User: A tryptophan on one of the target's helices sits between an aspartate and a methionine in the site this antibody Fv faces. The target is a DUF433 domain-containing protein from Chloroflexota.

Target sequence: MELILEKHIERTPEVRSGKPRIAGRRITVSDIIIWHFRMGLSLEEIAVKYDLSLSAVYAAVSYYFDHKDEIDAEIDAGQLFYEEQKQRSPSLLKEARIFVNGY

Starting Fv: VH: QVQLVESGGGLVQPGGSLRLSCAASGLTISSYFMNWVRQAPGKGLEWVSVIWPDGKTDYADSVKGRFTISRHNSKNTLYLEMNSLRPEDTAVYYCARADKLLMLGMDVWGQGTTVTVSS VL: DIQLTQSPSSLSASVGDRVTITCQASQDVDFGLNWYQQKPGKAPKLLIYDISNLQTGVPSRFSASGSGTDFTFTISSLQPEDIATYYCQHTFQGYILFITFGGGTKVEIK

Here is the predicted structure of the unmutated complex.
């Protein structure tokens, strides 16, 4: 089977912790979802603001809906990690990161 | 002309309560991320709270559980209800509009209202 | 939680000097790093948003750049009206919203 769509989304372990992102950019699918659905930026505003093609921005939204449970869990896990770090002392942040990563 | 005007500051004893108001003109507060930011005497800026256009709220840890941000859309007014006040809450309190297009840069500020918590 | 450390805490410079202020983040910042000017007794004023974008009506002598953890704010030619305290601010990274300010840098004319 050959896929007939230009590749707009990639993962690289060293970039943004391996999160799905716009190819060649540090902008993740989650970034675009938060900006659009939670902050209320239009997809066109995002494209203009960050000099992205509409194809790339719509591909990120398409990827989101094809992987919705995973991306939503990624967003929720990021919020939970942030709240846990705010509740811990600086000396516990290393141990908290090890614990959270194991979780 | 776009303007934010805070009121409701004053002198209060520790453990007391105050309600701050921020009246807006020339903007619709429900279209923006509306913030409270405070500045203790001789100190830097400290973010306190935000209310999102959709009504979601977030708070700095130092005030969580004691302060409540709210708004009244038809009055175009932002509020900060402050309970269990402590001396370290002494500050000038600003309301500020943040814009999603500015990545939540705060482009409109009030002149501030002073809260003094002292026994 | 991202901590922002500004350097220096204060400086004195002559009119016409190039002034540089740095803001160092405790973690990588990709978006939402902003710069404010606050004159004594006044509310802050937004100068630069989202790392390097000049706010409407702000003179072109103000600029900023940076990436990763290191961010720089520059006044290319200090003017008397630029006496103020300058703050960096971070608003969010990825899918985490948190708002924090740097400690500020006081700029004076010598």
């Amino acid at each position: 089977m050959e896929l007939i769509l230009e590749k707009h989304i990639e993962r690289t372990p060293e970039v943004r912790s391996g999160k799905p992102r716009i190819a060649g950019r540090r902008i993740t699918v989650s970034d675009i979802i938060i900006w659009h659905f939670r902050m209320g930026l239009s997809l066109e505003e995002i494209a203009v603001k960050y000099d992205l093609s509409l194809s790339a921005v719509y591909a990120a939204v398409s990827y989101y809906f094809d992987h919705k449970d995973e991306i939503d869990a990624e967003i929720d896990a990021g919020q939970l990690f942030y709240e846990e770090q705010k509740q811990r002392s600086p000396s516990l942040l290393k141990e908290a990161r090890i614990f959270v990563n194991g979780y | 002309q776009v303007q934010l005007v805070e009121s409701g500051g004053g002198l209060v004893q520790p453990g007391g309560s105050l309600r701050l108001s921020c009246a807006a003109s020339g903007l619709t507060i429900s279209s923006y991320f509306m913030n409270w930011v405070r500045q203790a005497p001789g100190k830097g800026l400290e973010w306190v709270s935000v209310i999102w256009p959709d009504g979601k709220t977030d708070y700095a840890d130092s005030v969580k559980g004691r302060f409540t941000i709210s708004r009244h859309n038809s009055k175009n007014t932002l509020y900060l209800e402050m309970n269990s006040l402590r001396p370290e809450d002494t500050a000038v309190y600003y309301c500020a509009r943040a814009d999603k297009l500015l990545m939540l840069g705060m482009d409109v500020w009030g002149q501030g209202t002073t809260v003094t918590v002292s026994s | 939680d991202i901590q922002l450390t500004q350097s220096p805490s204060s400086l004195s410079a002559s009119v016409g000097d190039r002034v540089t202020i740095t803001c160092q983040a405790s973690q990588d910042v990709d978006f939402g790093l902003n710069w404010y000017q606050q004159k004594p007794g006044k509310a802050p004023k937004l100068l630069i948003y989202d790392i390097s974008n000049l706010q409407t009506g702000v003179p072109s002598r103000f600029s900023a750049s940076g990436s990763g953890t290191d961010f720089t704010f520059t006044i290319s030619s200090l003017q008397p009206e630029d006496i103020a305290t300058y703050y960096c601010q971070h608003t969010f990274q990825g899918y985490i919203l948190f708002i924090t300010f740097g400690g500020g840098t006081k700029v004076e004319i010598k």

How should I read the comparisons?

Model: Every structure and every effect on binding is computed, not measured. Binder residues carry HC or LC, for heavy or light chain, and unlabelled residues are the target's. Numbering is sequential along each chain. The starting Fv is the running best at the outset.

User: Gain, loss or no change from HC L101N + LC F31G + LC Y49R?

Model: A large predicted loss. The mutant has no reliable pose, so its contacts are unknown. HC L101 normally lies against L41 and E45, and LC F31 against I27, W35 and Y50, while LC Y49 only grazes K49. Removing hydrophobic surface plausibly hurts, but the mutations can't be separated.

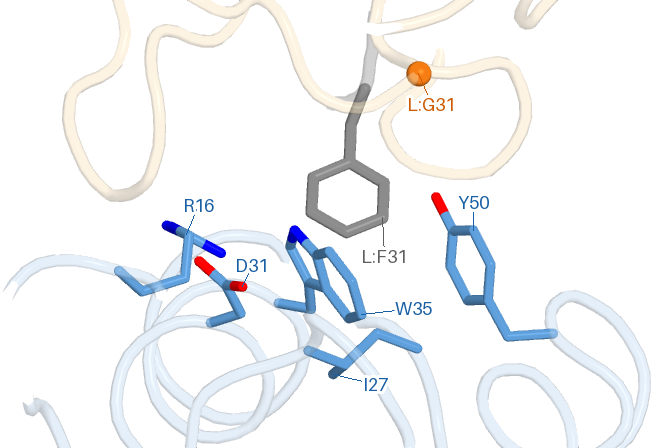
LC F31G overlaid on the earlier pose near I27, W35 and Y50, with the old side chain gray, the new orange and target residues blue. These views use one predicted model apiece and draw its polar contacts as dashes; the text counts only contacts that most of the models share.

User: Does LC F92Y compromise binding relative to the running best?

Model: No, it's a large predicted improvement and becomes the running best. This CDR-L3 phenylalanine rests on W35 and M39. Tyrosine keeps that packing in a shifted pose and adds hydrogen bonds to D31 and W35. Its hydroxyl likely suits the polar edge of an otherwise hydrophobic patch.

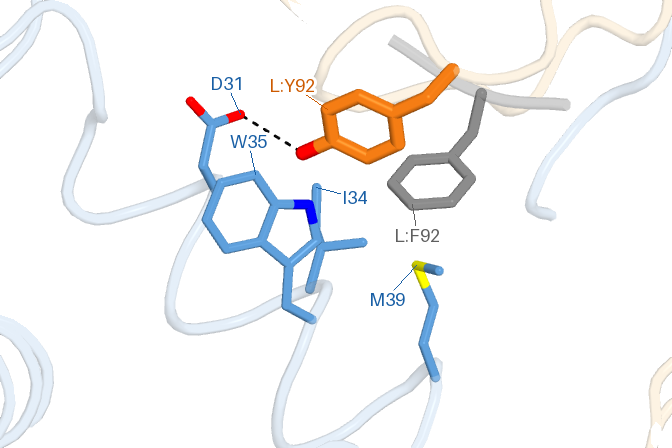
LC F92Y with D31, I34, W35 and M39.

User: What does LC F31Y + LC D50Y + LC G94R do to binding?

Model: It sharply weakens predicted binding, and no trustworthy pose emerges. LC D50Y removes the carboxylate that pairs with K49 and hydrogen-bonds to Y50. The other mutations add bulk near W35 and I34, so crowding may also contribute.

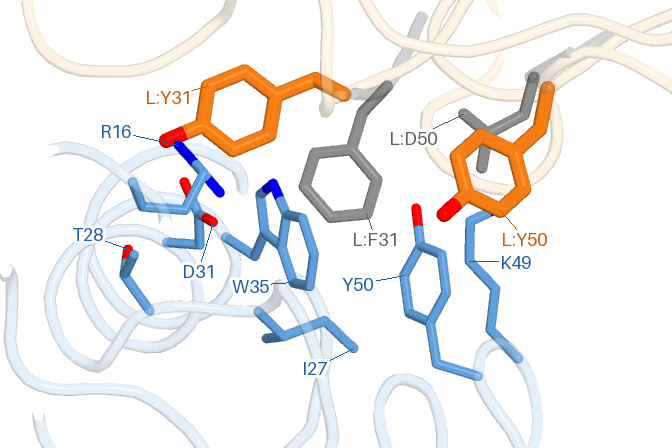
LC F31Y + LC D50Y overlaid on the earlier pose near I27, W35, K49 and Y50.

User: Tell me whether HC K56R + LC I96V + LC I99P binds better or worse than the running best.

Model: Neither; predicted binding is about equal, so it isn't kept. LC V96 touches Q79 and Y82 just as isoleucine does, and LC position 99 stays off the target. HC R56 approaches the similarly charged R38, an unfavorable pairing.

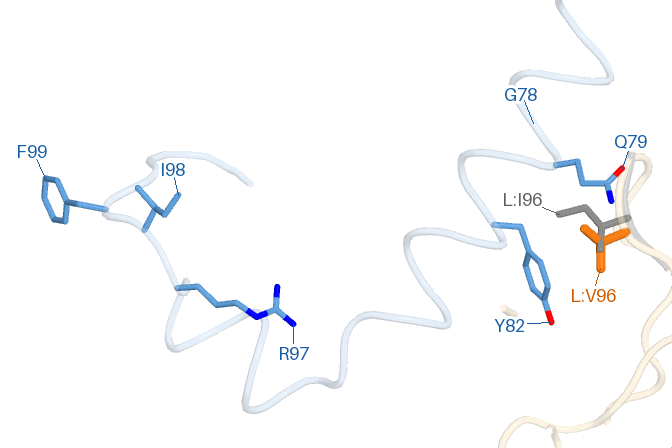
LC I96V with Q79 and Y82.

User: Gain, loss or no change from HC L102K + LC S52D + LC G94N?

Model: A predicted gain, and all three carry forward. Where glycine only brushes D31 and I34, LC N94 settles on G78. HC position 102 still skims K49, and LC position 52 makes no lasting contact. As the pose moves, LC Y92 gains I34 but gives up M39 and its hydrogen bond to W35. No single mutation can take the credit.

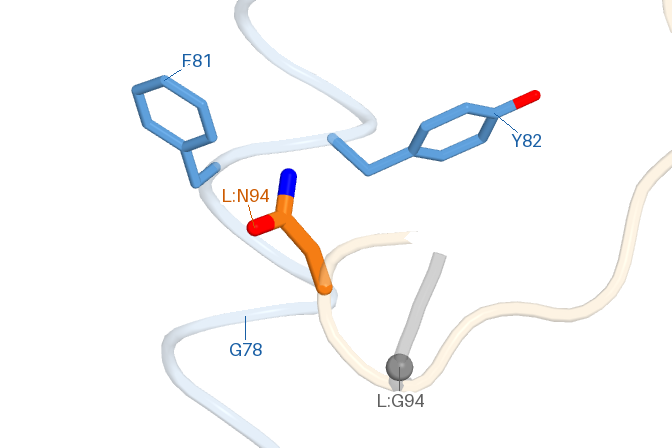
LC G94N near G78, F81 and Y82, with the old binder overlaid on the new pose.

User: Does LC I96T compromise binding?

Model: No, it's a predicted improvement and the new running best. Threonine keeps the contact with Y82 and releases Q79, which now hydrogen-bonds to the backbones of LC N94 and LC Y95. LC Q3 also reaches L93. The smaller, more polar side chain may let CDR-L3 seat better against the helix.

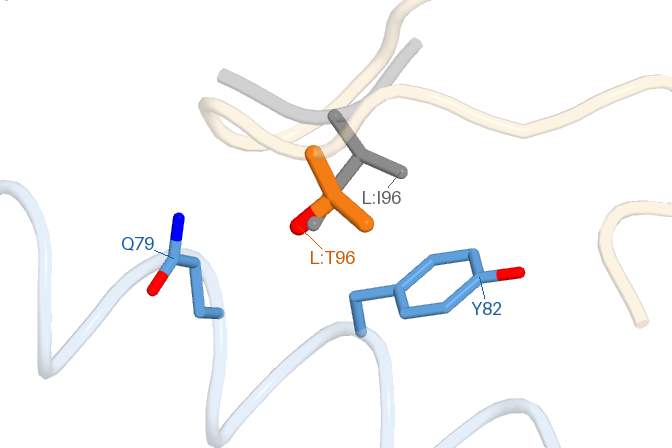
LC I96T with Q79 and Y82.

User: What does HC K102D + LC Q27R + LC Y95E do to binding?

Model: Predicted binding falls steeply, with no dependable pose. HC K102 and LC Q27 hardly touch the target, but LC Y95 nestles among K19, S30, D31, I34, E74 and I75, hydrogen-bonding to T28 and E74. Replacing that ring with a negative charge near acidic residues is the likeliest cause, though it isn't isolated.

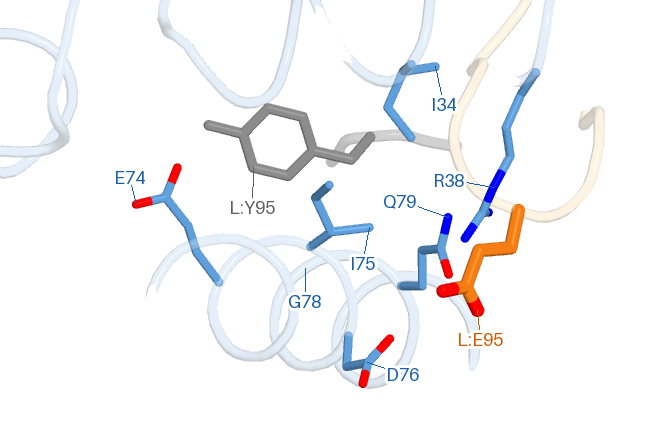
LC Y95E overlaid on the earlier pose near I34, E74 and I75.

User: Does LC T96E leave binding better or worse than the running best?

Model: Worse, by prediction. Glutamate leaves Y82 for F99, and the shifted pose loses the backbone bond between LC N94 and Q79. A longer, charged side chain seems to unseat the loop.

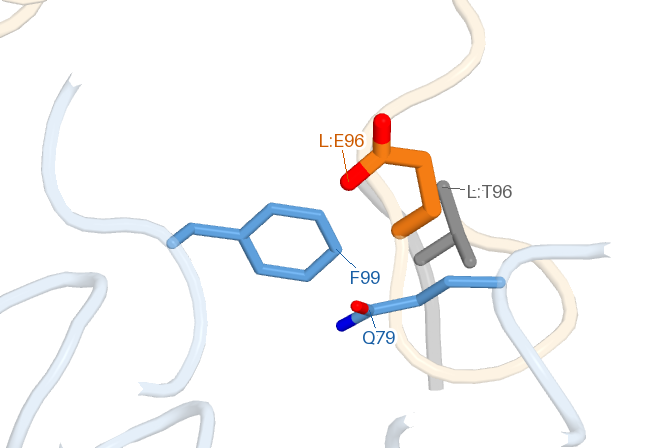
LC T96E near Q79 and F99, with the old binder overlaid on the new pose.

User: Gain, loss or no change from LC Y92F?

Model: A large predicted loss. Without its hydroxyl, the ring loses the hydrogen bond to D31 and slides from I34 and W35 onto M39. LC Y95 also loses its bond to E74. This reversal supports the idea that the hydroxyl holds CDR-L3 in position.

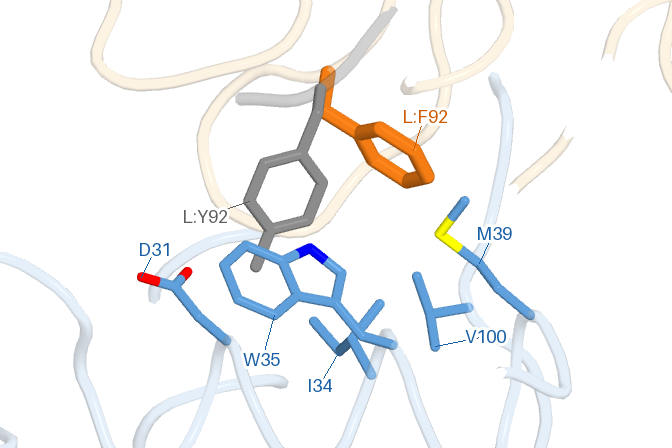
LC Y92F with D31, I34, W35 and M39.

User: Does HC L104V compromise binding?

Model: Yes, the prediction is that it does. This CDR-H3 leucine packs against M39, which the shorter valine scarcely reaches. HC M103 also moves from M39 to W35, so leucine's length probably helps keep the methionine covered.

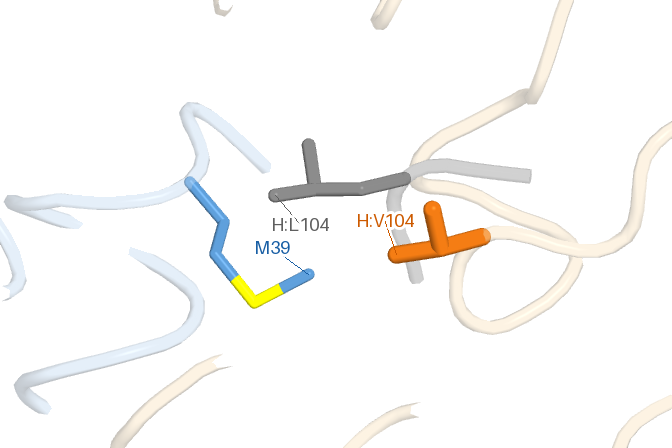
HC L104V with M39.

User: What does LC D30L + LC Y95K + LC F98L do to binding?

Model: It greatly weakens predicted binding and leaves the pose unresolved. The mutant removes LC D30's charge pairing with R16 and R26, the enclosed ring of LC Y95, and the ring of LC F98 that leans on Y82. Any of these could matter.

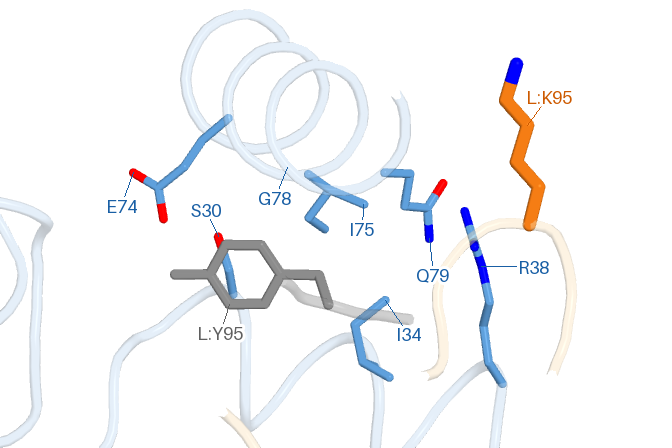
LC Y95K overlaid on the earlier pose near S30, I34, E74 and I75.

User: Tell me whether HC F33M leaves binding better or worse.

Model: Neither; binding is predicted to be about equal, and the running best stays. The CDR-H1 phenylalanine touches M39, whereas its replacement makes no stable contact. That touch appears dispensable, perhaps because CDR-H3 also covers M39.

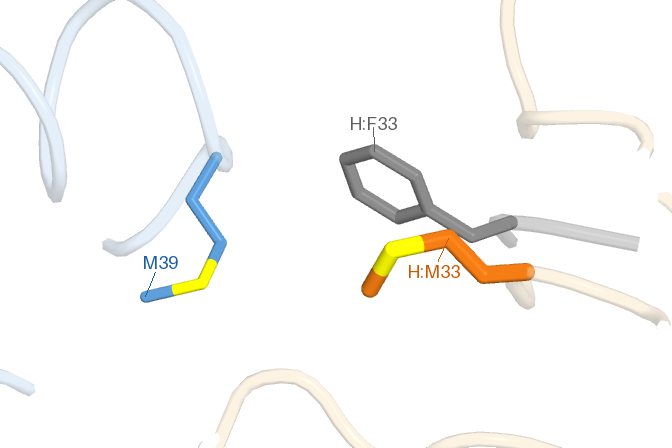
HC F33M with M39.

User: Gain, loss or no change from LC D50G?

Model: A large predicted loss. Glycine gives up the CDR-L2 aspartate's salt bridge to K49 and hydrogen bond to Y50, and supplies nothing in return. As a lone mutation, it gives good evidence that this side chain is an anchor.

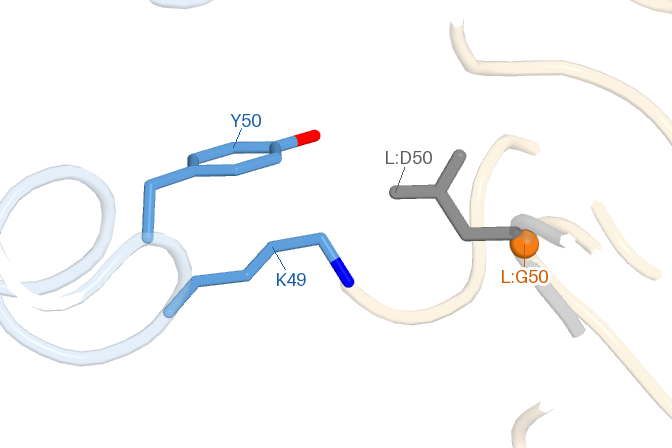
LC D50G with K49 and Y50.

User: Does HC K100Y compromise binding?

Model: Yes, predicted binding drops. Lysine stretches along M39, G40 and L41 and hydrogen-bonds to the G40 backbone, while tyrosine touches only L41. A flexible chain with a donor at its tip seems to fit this turn better than a ring.

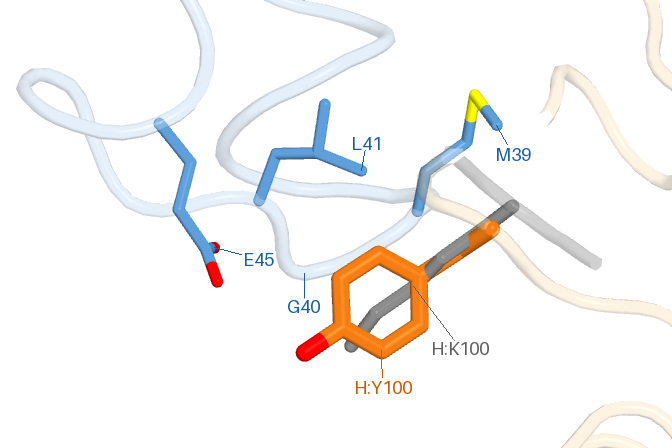
HC K100Y with M39, G40 and L41.

User: What does HC L101P + HC M103L + LC D50E do to binding?

Model: It weakens predicted binding considerably. HC P101 keeps L41 and the backbone bond to K49 but loses E45, while HC L103 keeps M39 and adds W35. LC E50 still pairs with K49 but misses Y50. Charge alone may not suffice there, though proline could also distort CDR-H3.

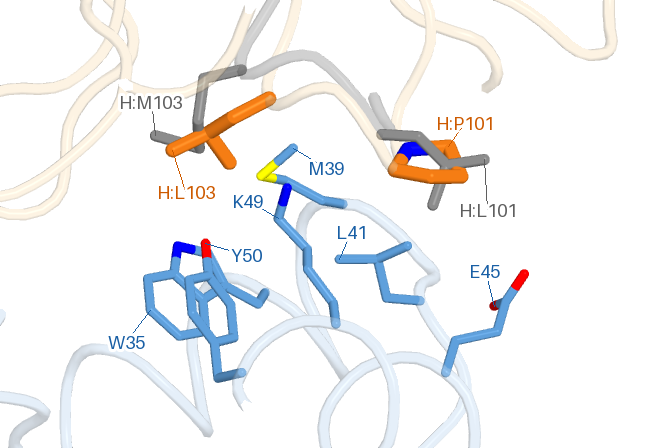
HC L101P + HC M103L with W35, M39, L41, E45 and K49.

User: Is HC K100L + LC Q27W + LC T96Y better or worse than the running best?

Model: Far worse, as modelled. HC L100 preserves lysine's packing but not its bond to G40. LC W27 now presses on F81 and Q85, and LC Y96 adds Q79 to Y82, yet HC M103 and HC L104 come off M39. The new rings may gain contact at the expense of the overall fit.

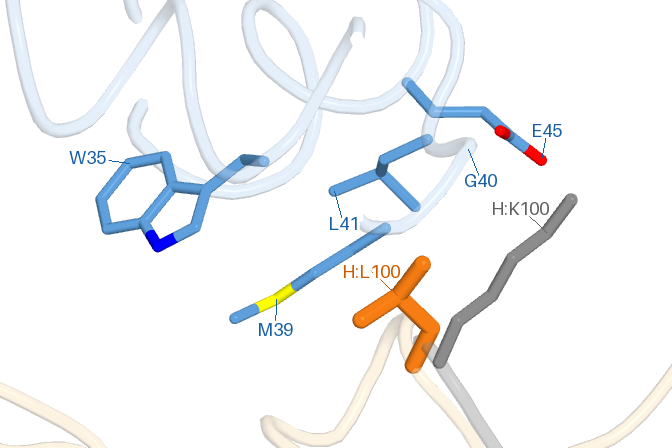
HC K100L with M39, G40 and L41.

User: Gain, loss or no change from HC K100H + LC D30Q + LC N94H?

Model: A large predicted loss. HC H100 loses G40, and LC Q30 trades charge pairing with R16 and R26 for a hydrogen bond to R26. LC H94 adds packing on F81 and Y82, which apparently can't compensate, though the individual effects are unknown.

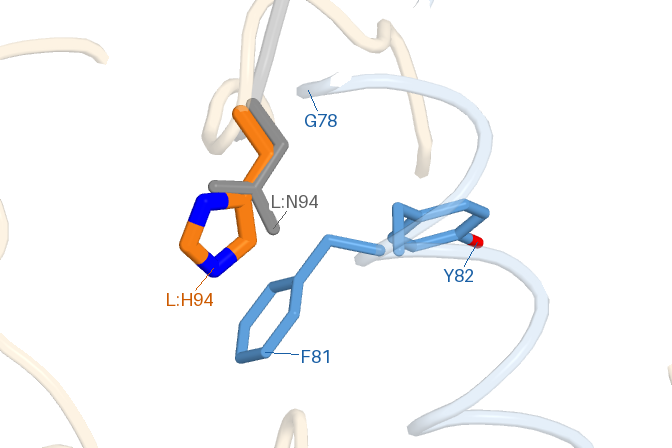
LC N94H with G78, F81 and Y82.

User: Which design is best overall?

Model: The one carrying HC L102K + LC S52D + LC F92Y + LC G94N + LC I96T. It is predicted to bind far better than the start, with a confidently modelled interface.

Final Fv: VH: QVQLVESGGGLVQPGGSLRLSCAASGLTISSYFMNWVRQAPGKGLEWVSVIWPDGKTDYADSVKGRFTISRHNSKNTLYLEMNSLRPEDTAVYYCARADKLKMLGMDVWGQGTTVTVSS VL: DIQLTQSPSSLSASVGDRVTITCQASQDVDFGLNWYQQKPGKAPKLLIYDIDNLQTGVPSRFSASGSGTDFTFTISSLQPEDIATYYCQHTYQNYTLFITFGGGTKVEIK

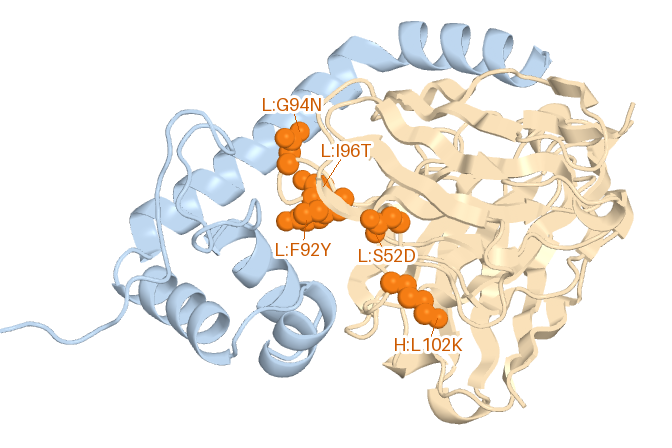
The whole final complex, with the target pale blue, the binder pale orange and side chains that differ from the start as orange spheres.

User: What does this target want from a binder?

Model: The predictions favor hydrophobic packing around W35 and M39, held in place by well-aimed polar groups. Single mutations support LC Y92 with its hydroxyl toward D31, LC D50 facing K49 and Y50, HC K100 reaching the G40 backbone, HC L104 covering M39, and a small, uncharged threonine at LC 96 beside Y82.

Contacts and combined mutants suggest, less firmly, keeping the aromatics LC F31, LC Y95 and LC F98, the hydrophobic HC L101, and the acidic LC D30 opposite R16 and R26. HC F33 appears more tolerant.

The predictions argue against stripping the polar anchors, shortening HC L104, placing glutamate at LC 96, or accepting extra bulk in exchange for salt bridges and hydrogen bonds.